# Substitutions in a Minibinder Against Peptide Methionine Sulfoxide Reductase MsrA

Target, MsrA: MTKSIVFGSGCFWCSEAVFSIVRGVKSTQPGYAGGTVDNPSYEMVCEGNTGHTEVTKVEYEPEEVSLRELLDIFFFMHDPTSINRQGGDVGYQYRSVIFYSDEDDVPLIRKAMDEAQKNYSKKIVTAVEQLRNFFPAEEYHKDYFKKNPNAGYCRAVIRPKVDKIKHTYEQILVR

Starting binder: MTLKEFKEHFKKLDPELVFTEADIEAGFEKLGKDPDTATKSEAVKAYRLVIRKHAKNGEQKAAGFRDVRLIVEKHMPDNQ

Predicted structure:
């Protein structure tokens, strides 16, 4: 029986690339969440005023990978102290956020965040919010890094993140 | 960052999406902005108009939009 959690950590190409190689993750879906506009396009979200965050929806098997392990990866893979940006991606849509569906997950999320804080001198600003909506991104966003590993953004931004994950978390990765 | 420099940086990241310095100038003119004094936010909007006009499909547009942000954040000074 799979569970889901929705992560915002900057560009959703990055988060999908990372979570798709974690053992026990059964699917990843880049999308938009948290805003007020239904069925937004990528361009609408880029322009702002939708309230949406770029996210990856992660479906996982709890007996193969724990929520805590996913959270540890989440806090490791990006800068959770960055307000409304991640590296060169500036805007509200790139904020650090965890959208939960199960209220029973919240205590673990906050505990994981408290532990992650020990690795950062600046305050973690990750929002923890109930998932109220989720819109899949356009099909061409799906598995973008896998399809385009040598594209400029992929080489410059995504590959270094994936390499760090592979180095640090090899025990729980598929590939 | 000069328009020539932006074009050279962009070509390294996304060589198949092609435009000229004149195209970039037109993008700034459409917004009523001067390339020499534009903020990062204004420059991103202007460069993205160029990408929107010259991209062949949604995927190329999305890649170009991200490449514009990457270049602007790396190579333009922060505004006050």
């Amino acid at each position: 029986m799979t569970k889901s959690i929705v992560f915002g950590s900057g560009c959703f190409w990055c988060s999908e690339a990372v979570f798709s190689i974690v053992r026990g993750v059964k699917s990843t879906q880049p999308g938009y969440a948290g805003g007020t506009v239904d069925n937004p396009s990528y361009e609408m979200v880029c322009e702002g005023n939708t309230g949406h965050t770029e996210v990856t929806k992660v479906e996982y098997e709890p007996e193969e990978v724990s929520l805590r392990e996913l959270l540890d990866i989440f806090f490791f893979m990006h800068d959770p102290t960055s307000i409304n940006r991640q590296g060169g991606d500036v805007g509200y849509q790139y904020r650090s956020v965890i959208f939960y569906s199960d209220e029973d997950d919240v205590p673990l999320i906050r505990k994981a965040m408290d532990e992650a804080q020990k690795n950062y001198s600046k305050k973690i600003v990750t929002a923890v919010e109930q998932l109220r909506n989720f819109f899949p991104a356009e099909e061409y966003h799906k598995d973008y890094f896998k399809k385009n590993p040598n594209a400029g953004y992929c080489r410059a931004v995504i590959r270094p993140k994936v390499d760090k994950i592979k180095h640090t978390y090899e025990q729980i990765l598929v590939r | 960052m000069t328009l020539k420099e932006f074009k050279e940086h962009f070509k390294k990241l996304d060589p198949e999406l092609v435009f000229t310095e004149a195209d970039i100038e037109a993008g700034f003119e459409k917004l009523g902005k001067d390339p020499d004094t534009a903020t990062k936010s204004e420059a991103v909007k202007a460069y993205r108009l160029v990408i929107r006009k010259h991209a062949k499909n949604g995927e190329q547009k999305a890649a170009g939009f991200r490449d514009v942000r990457l270049i602007v954040e790396k190579h333009m000074p922060d505004n006050q």

All structures and outcomes described here were predicted by computation, and none was tested experimentally.

## 1. Positions 62 and 66

With asparagine in place of Ala62 and alanine in place of Arg66, the binder scored far below the starting design, the initial reference. Binder Ala62 had rested on target Tyr42, while Arg66 had lain against target Cys11, Trp13, Tyr42 and Tyr153 and formed a salt bridge with Glu54. The variant could not be placed reliably. Emptying that aromatic pocket was a plausible cause, although the asparagine may have contributed.

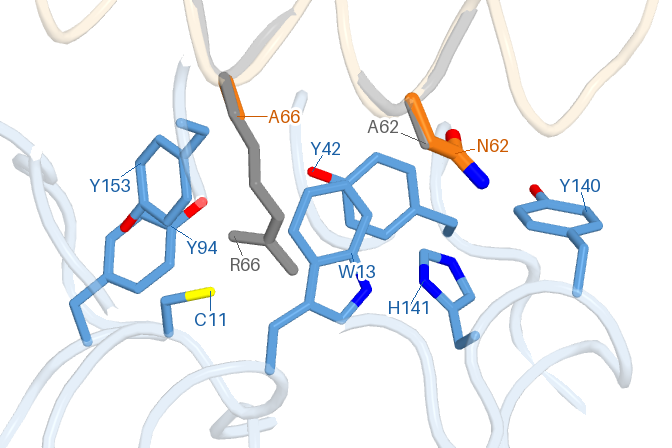
Ala66 and Asn62 overlaid on the earlier pose near target Cys11, Trp13, Tyr42 and Tyr153, with old side chains gray, new ones orange and target residues blue. Throughout, dashed lines are the polar contacts of just the one model drawn; the discussion ignores those that don't recur across predictions.

## 2. Position 57

Aspartate in place of Asn57 was predicted to bind worse. Neither residue in this binder loop touched the target consistently, but binder Lys12 lost its backbone hydrogen bond to target Arg155. Any effect of the added charge was presumably indirect.

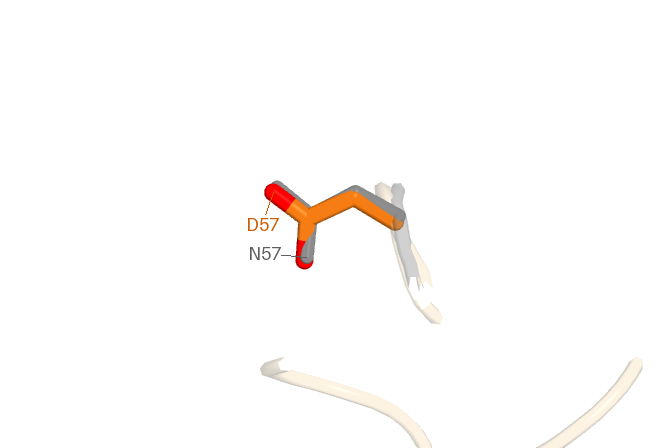
Aspartate in place of Asn57, with no target residue close enough to draw.

## 3. Position 75

Tyrosine in place of His75 was favored by the calculation, and this variant became the reference. Neither ring, on the binder's fourth helix, made a lasting target contact, and binder Arg69 lost its hydrogen bond to the backbone of target Val90. The contacts did not explain the gain.

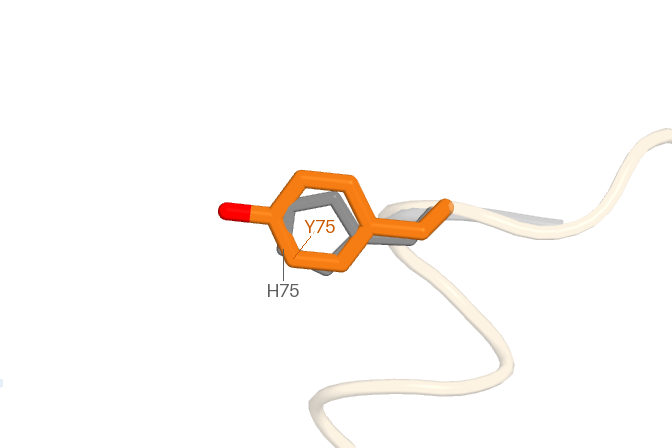
Tyrosine in place of His75, with no target residue nearby.

## 4. Position 73

Aspartate in place of Glu73 was expected to reduce affinity. From the fourth helix, the binder's glutamate had paired with target Arg85 and lain across Gly88 and Val90. Aspartate, one methylene shorter, kept the salt bridge and the Gly88 contact but no longer reached Val90, suggesting that length mattered as well as charge.

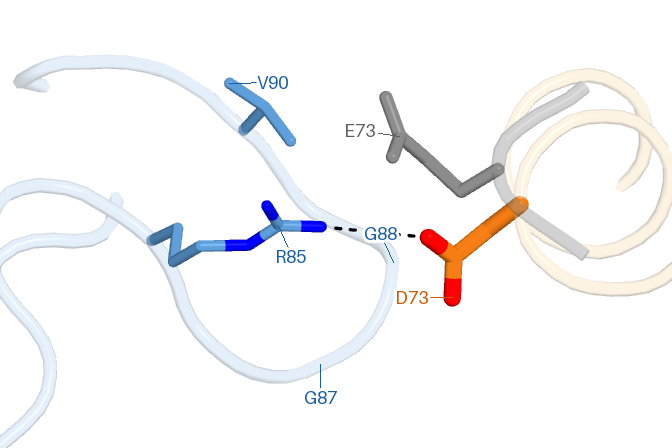
Aspartate in place of Glu73, beside target Arg85, Gly87, Gly88 and Val90.

## 5. Positions 52 and 66

Lysine in place of Arg52, together with aspartate in place of Arg66, was strongly disfavored by the calculation. Arg52, on the binder's third helix, had formed a salt bridge with target Glu43. No dependable binding arrangement emerged. Lysine conserved the charge, whereas aspartate would have brought an acid toward target Glu54, making it the likelier, though unproven, cause.

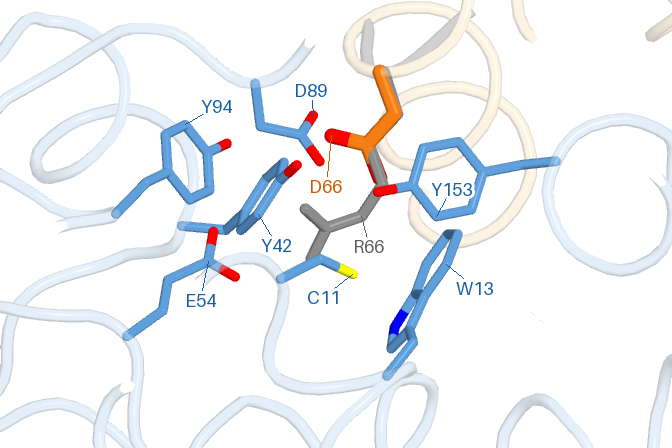
Aspartate in place of Arg66, overlaid on the earlier pose near target Trp13, Tyr42, Glu54 and Asp89.

## 6. Positions 59 and 66

A variant with tryptophan in place of Glu59 and phenylalanine in place of Arg66 scored far below the reference. Binder Glu59 had leaned on target Tyr140 and Tyr144 and hydrogen-bonded to Asn148. The variant's placement was uncertain. Both sites had aromatic neighbors, but the new rings probably could not replace the original polar interactions.

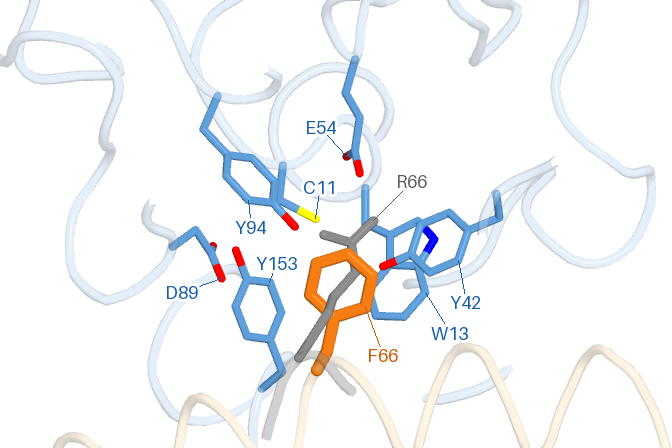
Phenylalanine in place of Arg66, among target Cys11, Trp13, Tyr42, Glu54 and Tyr153.

## 7. Position 59

Arginine in place of Glu59 was predicted to bind worse. The new binder side chain still lay against target Tyr140 and Tyr144, but the hydrogen bond to Asn148 disappeared. A carboxylate accepts hydrogen bonds whereas a guanidinium group donates them, so the site appeared to prefer an acceptor.

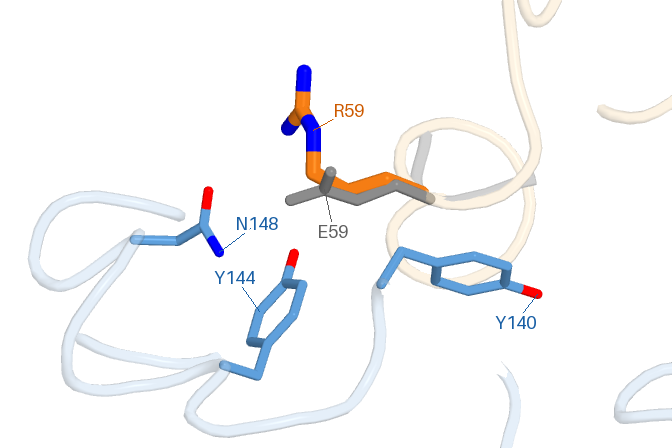
Arginine in place of Glu59, beside target Tyr140, Tyr144 and Asn148.

## 8. Position 69

Tyrosine in place of Arg69 was expected to reduce affinity sharply. In the reference, this arginine on the binder's fourth helix ran along Gly88 and Val90 of a target loop. The variant had no well-defined binding mode, perhaps because a broad, rigid ring could not adapt to that loop.

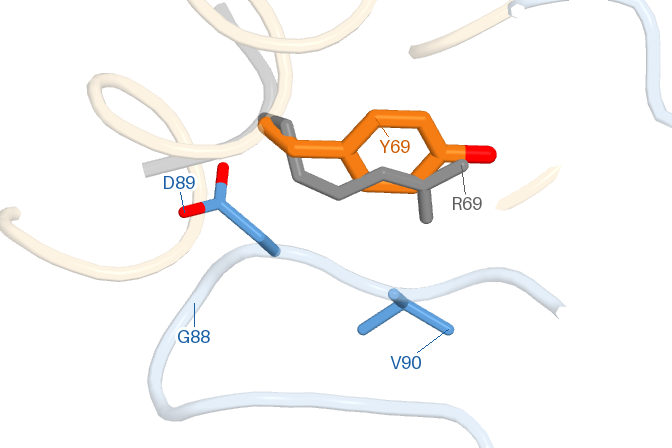
Tyrosine in place of Arg69, overlaid on the earlier pose beside target Gly88, Asp89 and Val90.

## 9. Position 63

With isoleucine in place of Ala63, the binder scored far below the reference. The alanine had only grazed target Trp13 and Tyr144, yet the variant could not be positioned with confidence. The fourth helix probably sat too close to those rings to admit a larger, branched side chain.

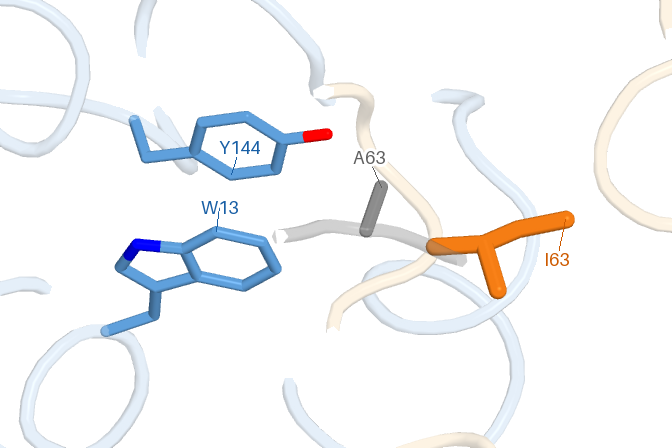
Isoleucine in place of Ala63, overlaid on the earlier pose near target Trp13 and Tyr144.

## 10. Position 70

Phenylalanine in place of Leu70 was disfavored by the calculation. The binder's leucine had touched target Val157, and the ring reached Ala156 as well, while binder Asp67 gained a hydrogen bond to the backbone of target Tyr153. These added contacts left the decline unexplained.

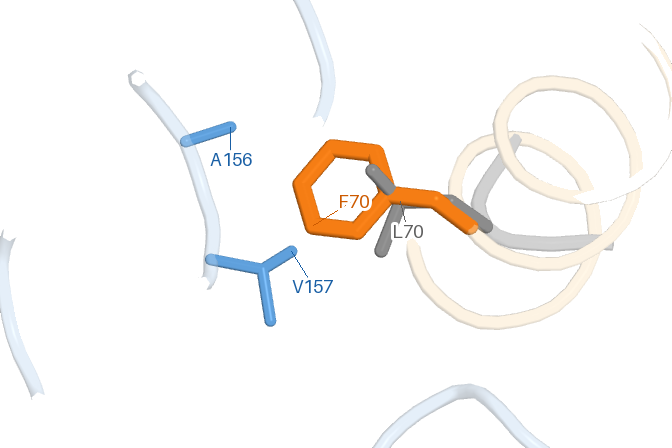
Phenylalanine in place of Leu70, beside target Ala156 and Val157.

## 11. Positions 52 and 73

A variant carrying proline in place of Arg52 and glutamine in place of Glu73 was predicted to bind much worse. Proline gave up the packing and salt bridge with target Glu43 and may have distorted the third helix. Glutamine held target Arg85 by a hydrogen bond instead of a salt bridge and lost contact with Val90. Elsewhere, binder Arg66 gained a hydrogen bond to target Tyr42, and binder Arg69 exchanged target Val90 for Asp89. The lost ion pairs probably outweighed the gains, but neither substitution was tested alone.

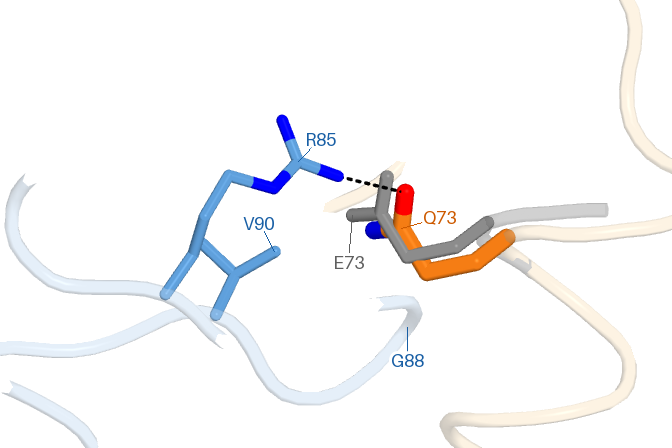
Glutamine in place of Glu73, beside target Arg85, Gly88 and Val90.

## 12. Position 66

Tyrosine in place of Arg66 scored far below the reference, and no trustworthy complex was obtained. As a single substitution, it showed that changing this binder residue was enough for a large predicted loss. The pocket apparently required a long cation able both to lie among the target's rings and to pair with its Glu54.

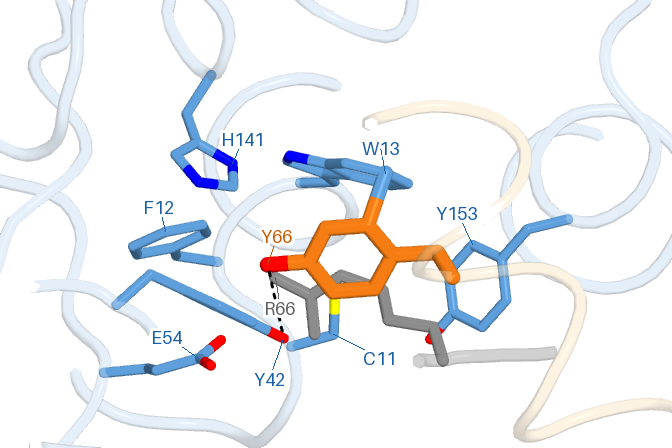
Tyrosine in place of Arg66, among target Cys11, Phe12, Trp13, Tyr42, Glu54 and Tyr153.

## 13. Positions 59 and 66

Lysine in place of Glu59 with glutamine in place of Arg66 was expected to reduce affinity greatly. The binder's position was left unresolved. Lysine could not accept a hydrogen bond from target Asn148, and neutral glutamine could not form a salt bridge with target Glu54, so both substitutions may have contributed.

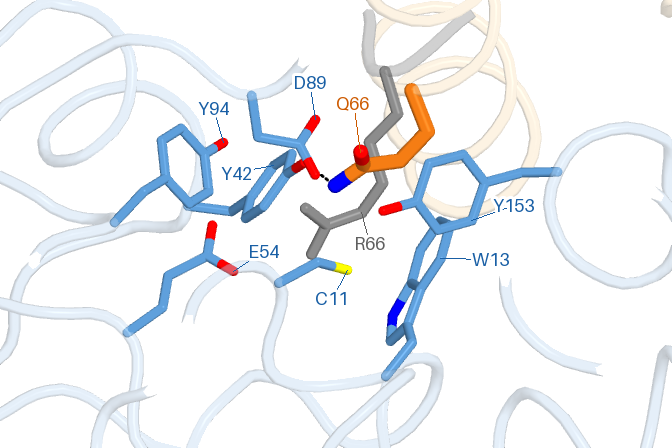
Glutamine in place of Arg66, near target Trp13, Tyr42, Glu54 and Tyr153.

## 14. Position 59

Phenylalanine in place of Glu59 was strongly disfavored by the calculation, which found no convincing fit. Like arginine, it offered no acceptor to target Asn148, but it also lacked a flexible stem to lay along target Tyr140 and Tyr144. That difference may explain its larger penalty.

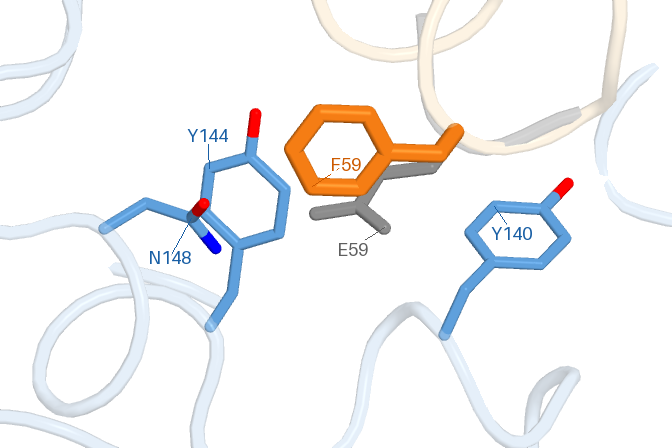
Phenylalanine in place of Glu59, near target Tyr140, Tyr144 and Asn148.

## 15. Position 73

Asparagine in place of Glu73 scored below the reference. Shorter and uncharged, it still touched target Gly88 but lost both the salt bridge with Arg85 and the contact with Val90. Together with the aspartate variant, this suggested a preference for a long acid.

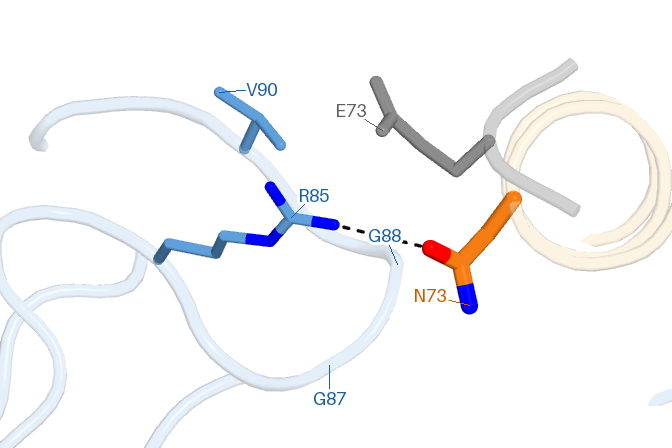
Asparagine in place of Glu73, beside target Arg85, Gly87, Gly88 and Val90.

## 16. Position 13

With arginine in place of Leu13, the design was predicted to bind much worse. The leucine, on the binder's first helix, had nestled against target Gly152, their backbones joined by a hydrogen bond. Arginine merely brushed that glycine.

The fourth helix also changed partners. Binder Arg69 left target Val90 for a salt bridge with Asp89 and a hydrogen bond to Tyr153, binder Leu70 moved from target Val157 to Ala156, and binder Glu59 lost target Tyr144. The leucine may therefore have helped set the whole binder's orientation.

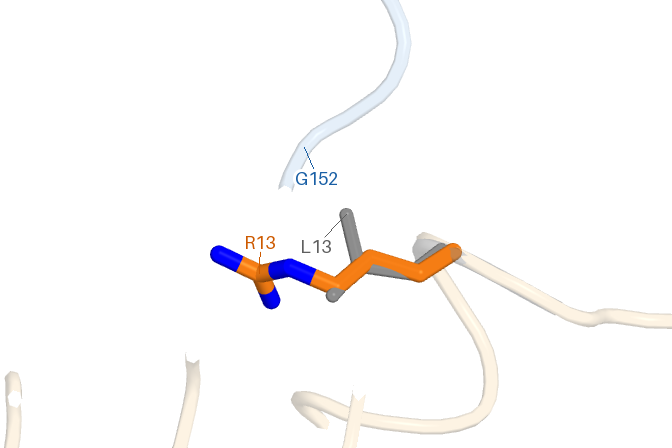
Arginine in place of Leu13 near target Gly152, with the old binder overlaid on the new pose.

## 17. Position 67

Isoleucine in place of Asp67 was expected to enhance affinity, and it joined Tyr75 in the reference. Both side chains made only glancing contact with target Tyr153, although binder Phe65 gained packing against target Glu43. Removing a charge near the interface, or replacing a poor helix former, may have helped, but the local contacts gave no clear answer.

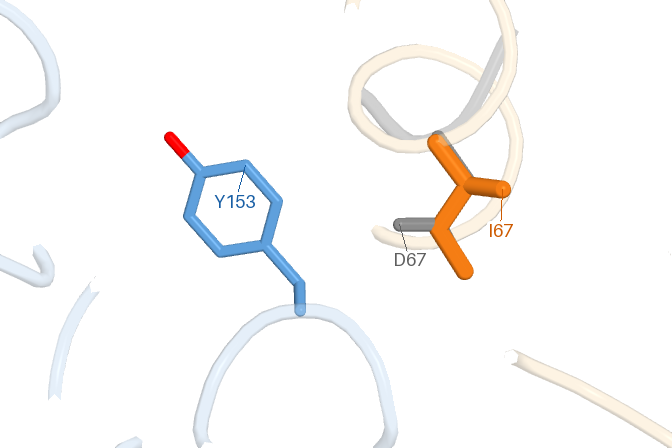
Isoleucine in place of Asp67, beside target Tyr153.

## 18. Positions 4 and 69

Glutamate in place of Lys4 with asparagine in place of Arg69 scored above the reference, and both were retained. Position 4, on the binder's first helix, made no persistent target contact before or after. At position 69, packing against target Gly88 and Val90 gave way to a hydrogen bond with Asp89, while binder Glu73 traded target Val90 for Gly87. Contact with Val90 thus seemed dispensable. The compact amide plausibly suited this loop, although a contribution from the charge reversal at position 4 could not be excluded.

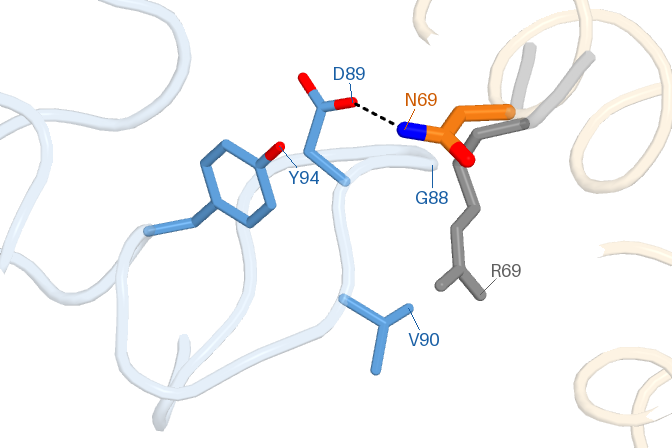
Asparagine in place of Arg69, beside target Gly88, Asp89, Val90 and Tyr94.

## The resulting design

The best design carried Glu4, Ile67, Asn69 and Tyr75. It scored far above the starting binder, and its interface was predicted with confidence.

Final binder: MTLEEFKEHFKKLDPELVFTEADIEAGFEKLGKDPDTATKSEAVKAYRLVIRKHAKNGEQKAAGFRIVNLIVEKYMPDNQ

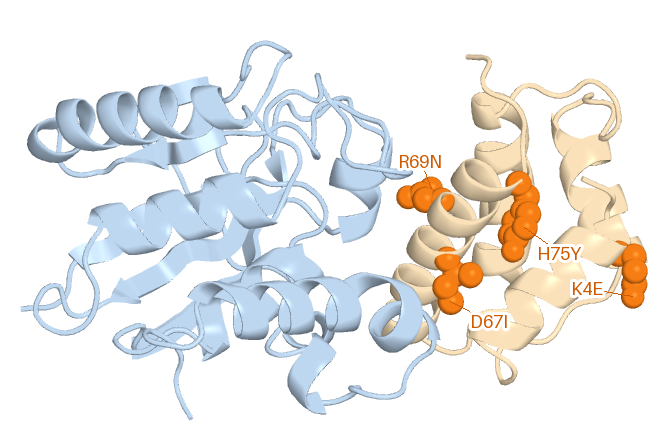
The final complex, with the target pale blue, the binder pale orange and side chains that differ from the start as orange spheres.

## What the predictions favored

The predictions favored an interface built on the binder's fourth helix, with Arg66 set among target Cys11, Trp13, Tyr42 and Tyr153 and paired with Glu54. Two binder glutamates flanked it: Glu59 as a flexible acceptor for target Asn148, and Glu73 as a long acid for target Arg85. Alanines at binder positions 62 and 63 fitted close to target Trp13, while binder Leu13 and Leu70 met target Gly152 and Val157, respectively. Binder Arg52 and Lys61 supplied positive charge to target Glu43, though neither was varied alone.

Gains came with tyrosine at binder position 75 and isoleucine at 67, both with little or no target contact, and with asparagine at 69 accompanied by glutamate at 4. The calculations argued against replacing Arg66, putting a cation or ring at 59, shortening or neutralizing Glu73, enlarging Ala63, exchanging Leu13 for arginine, and placing aromatic side chains at 69 or 70.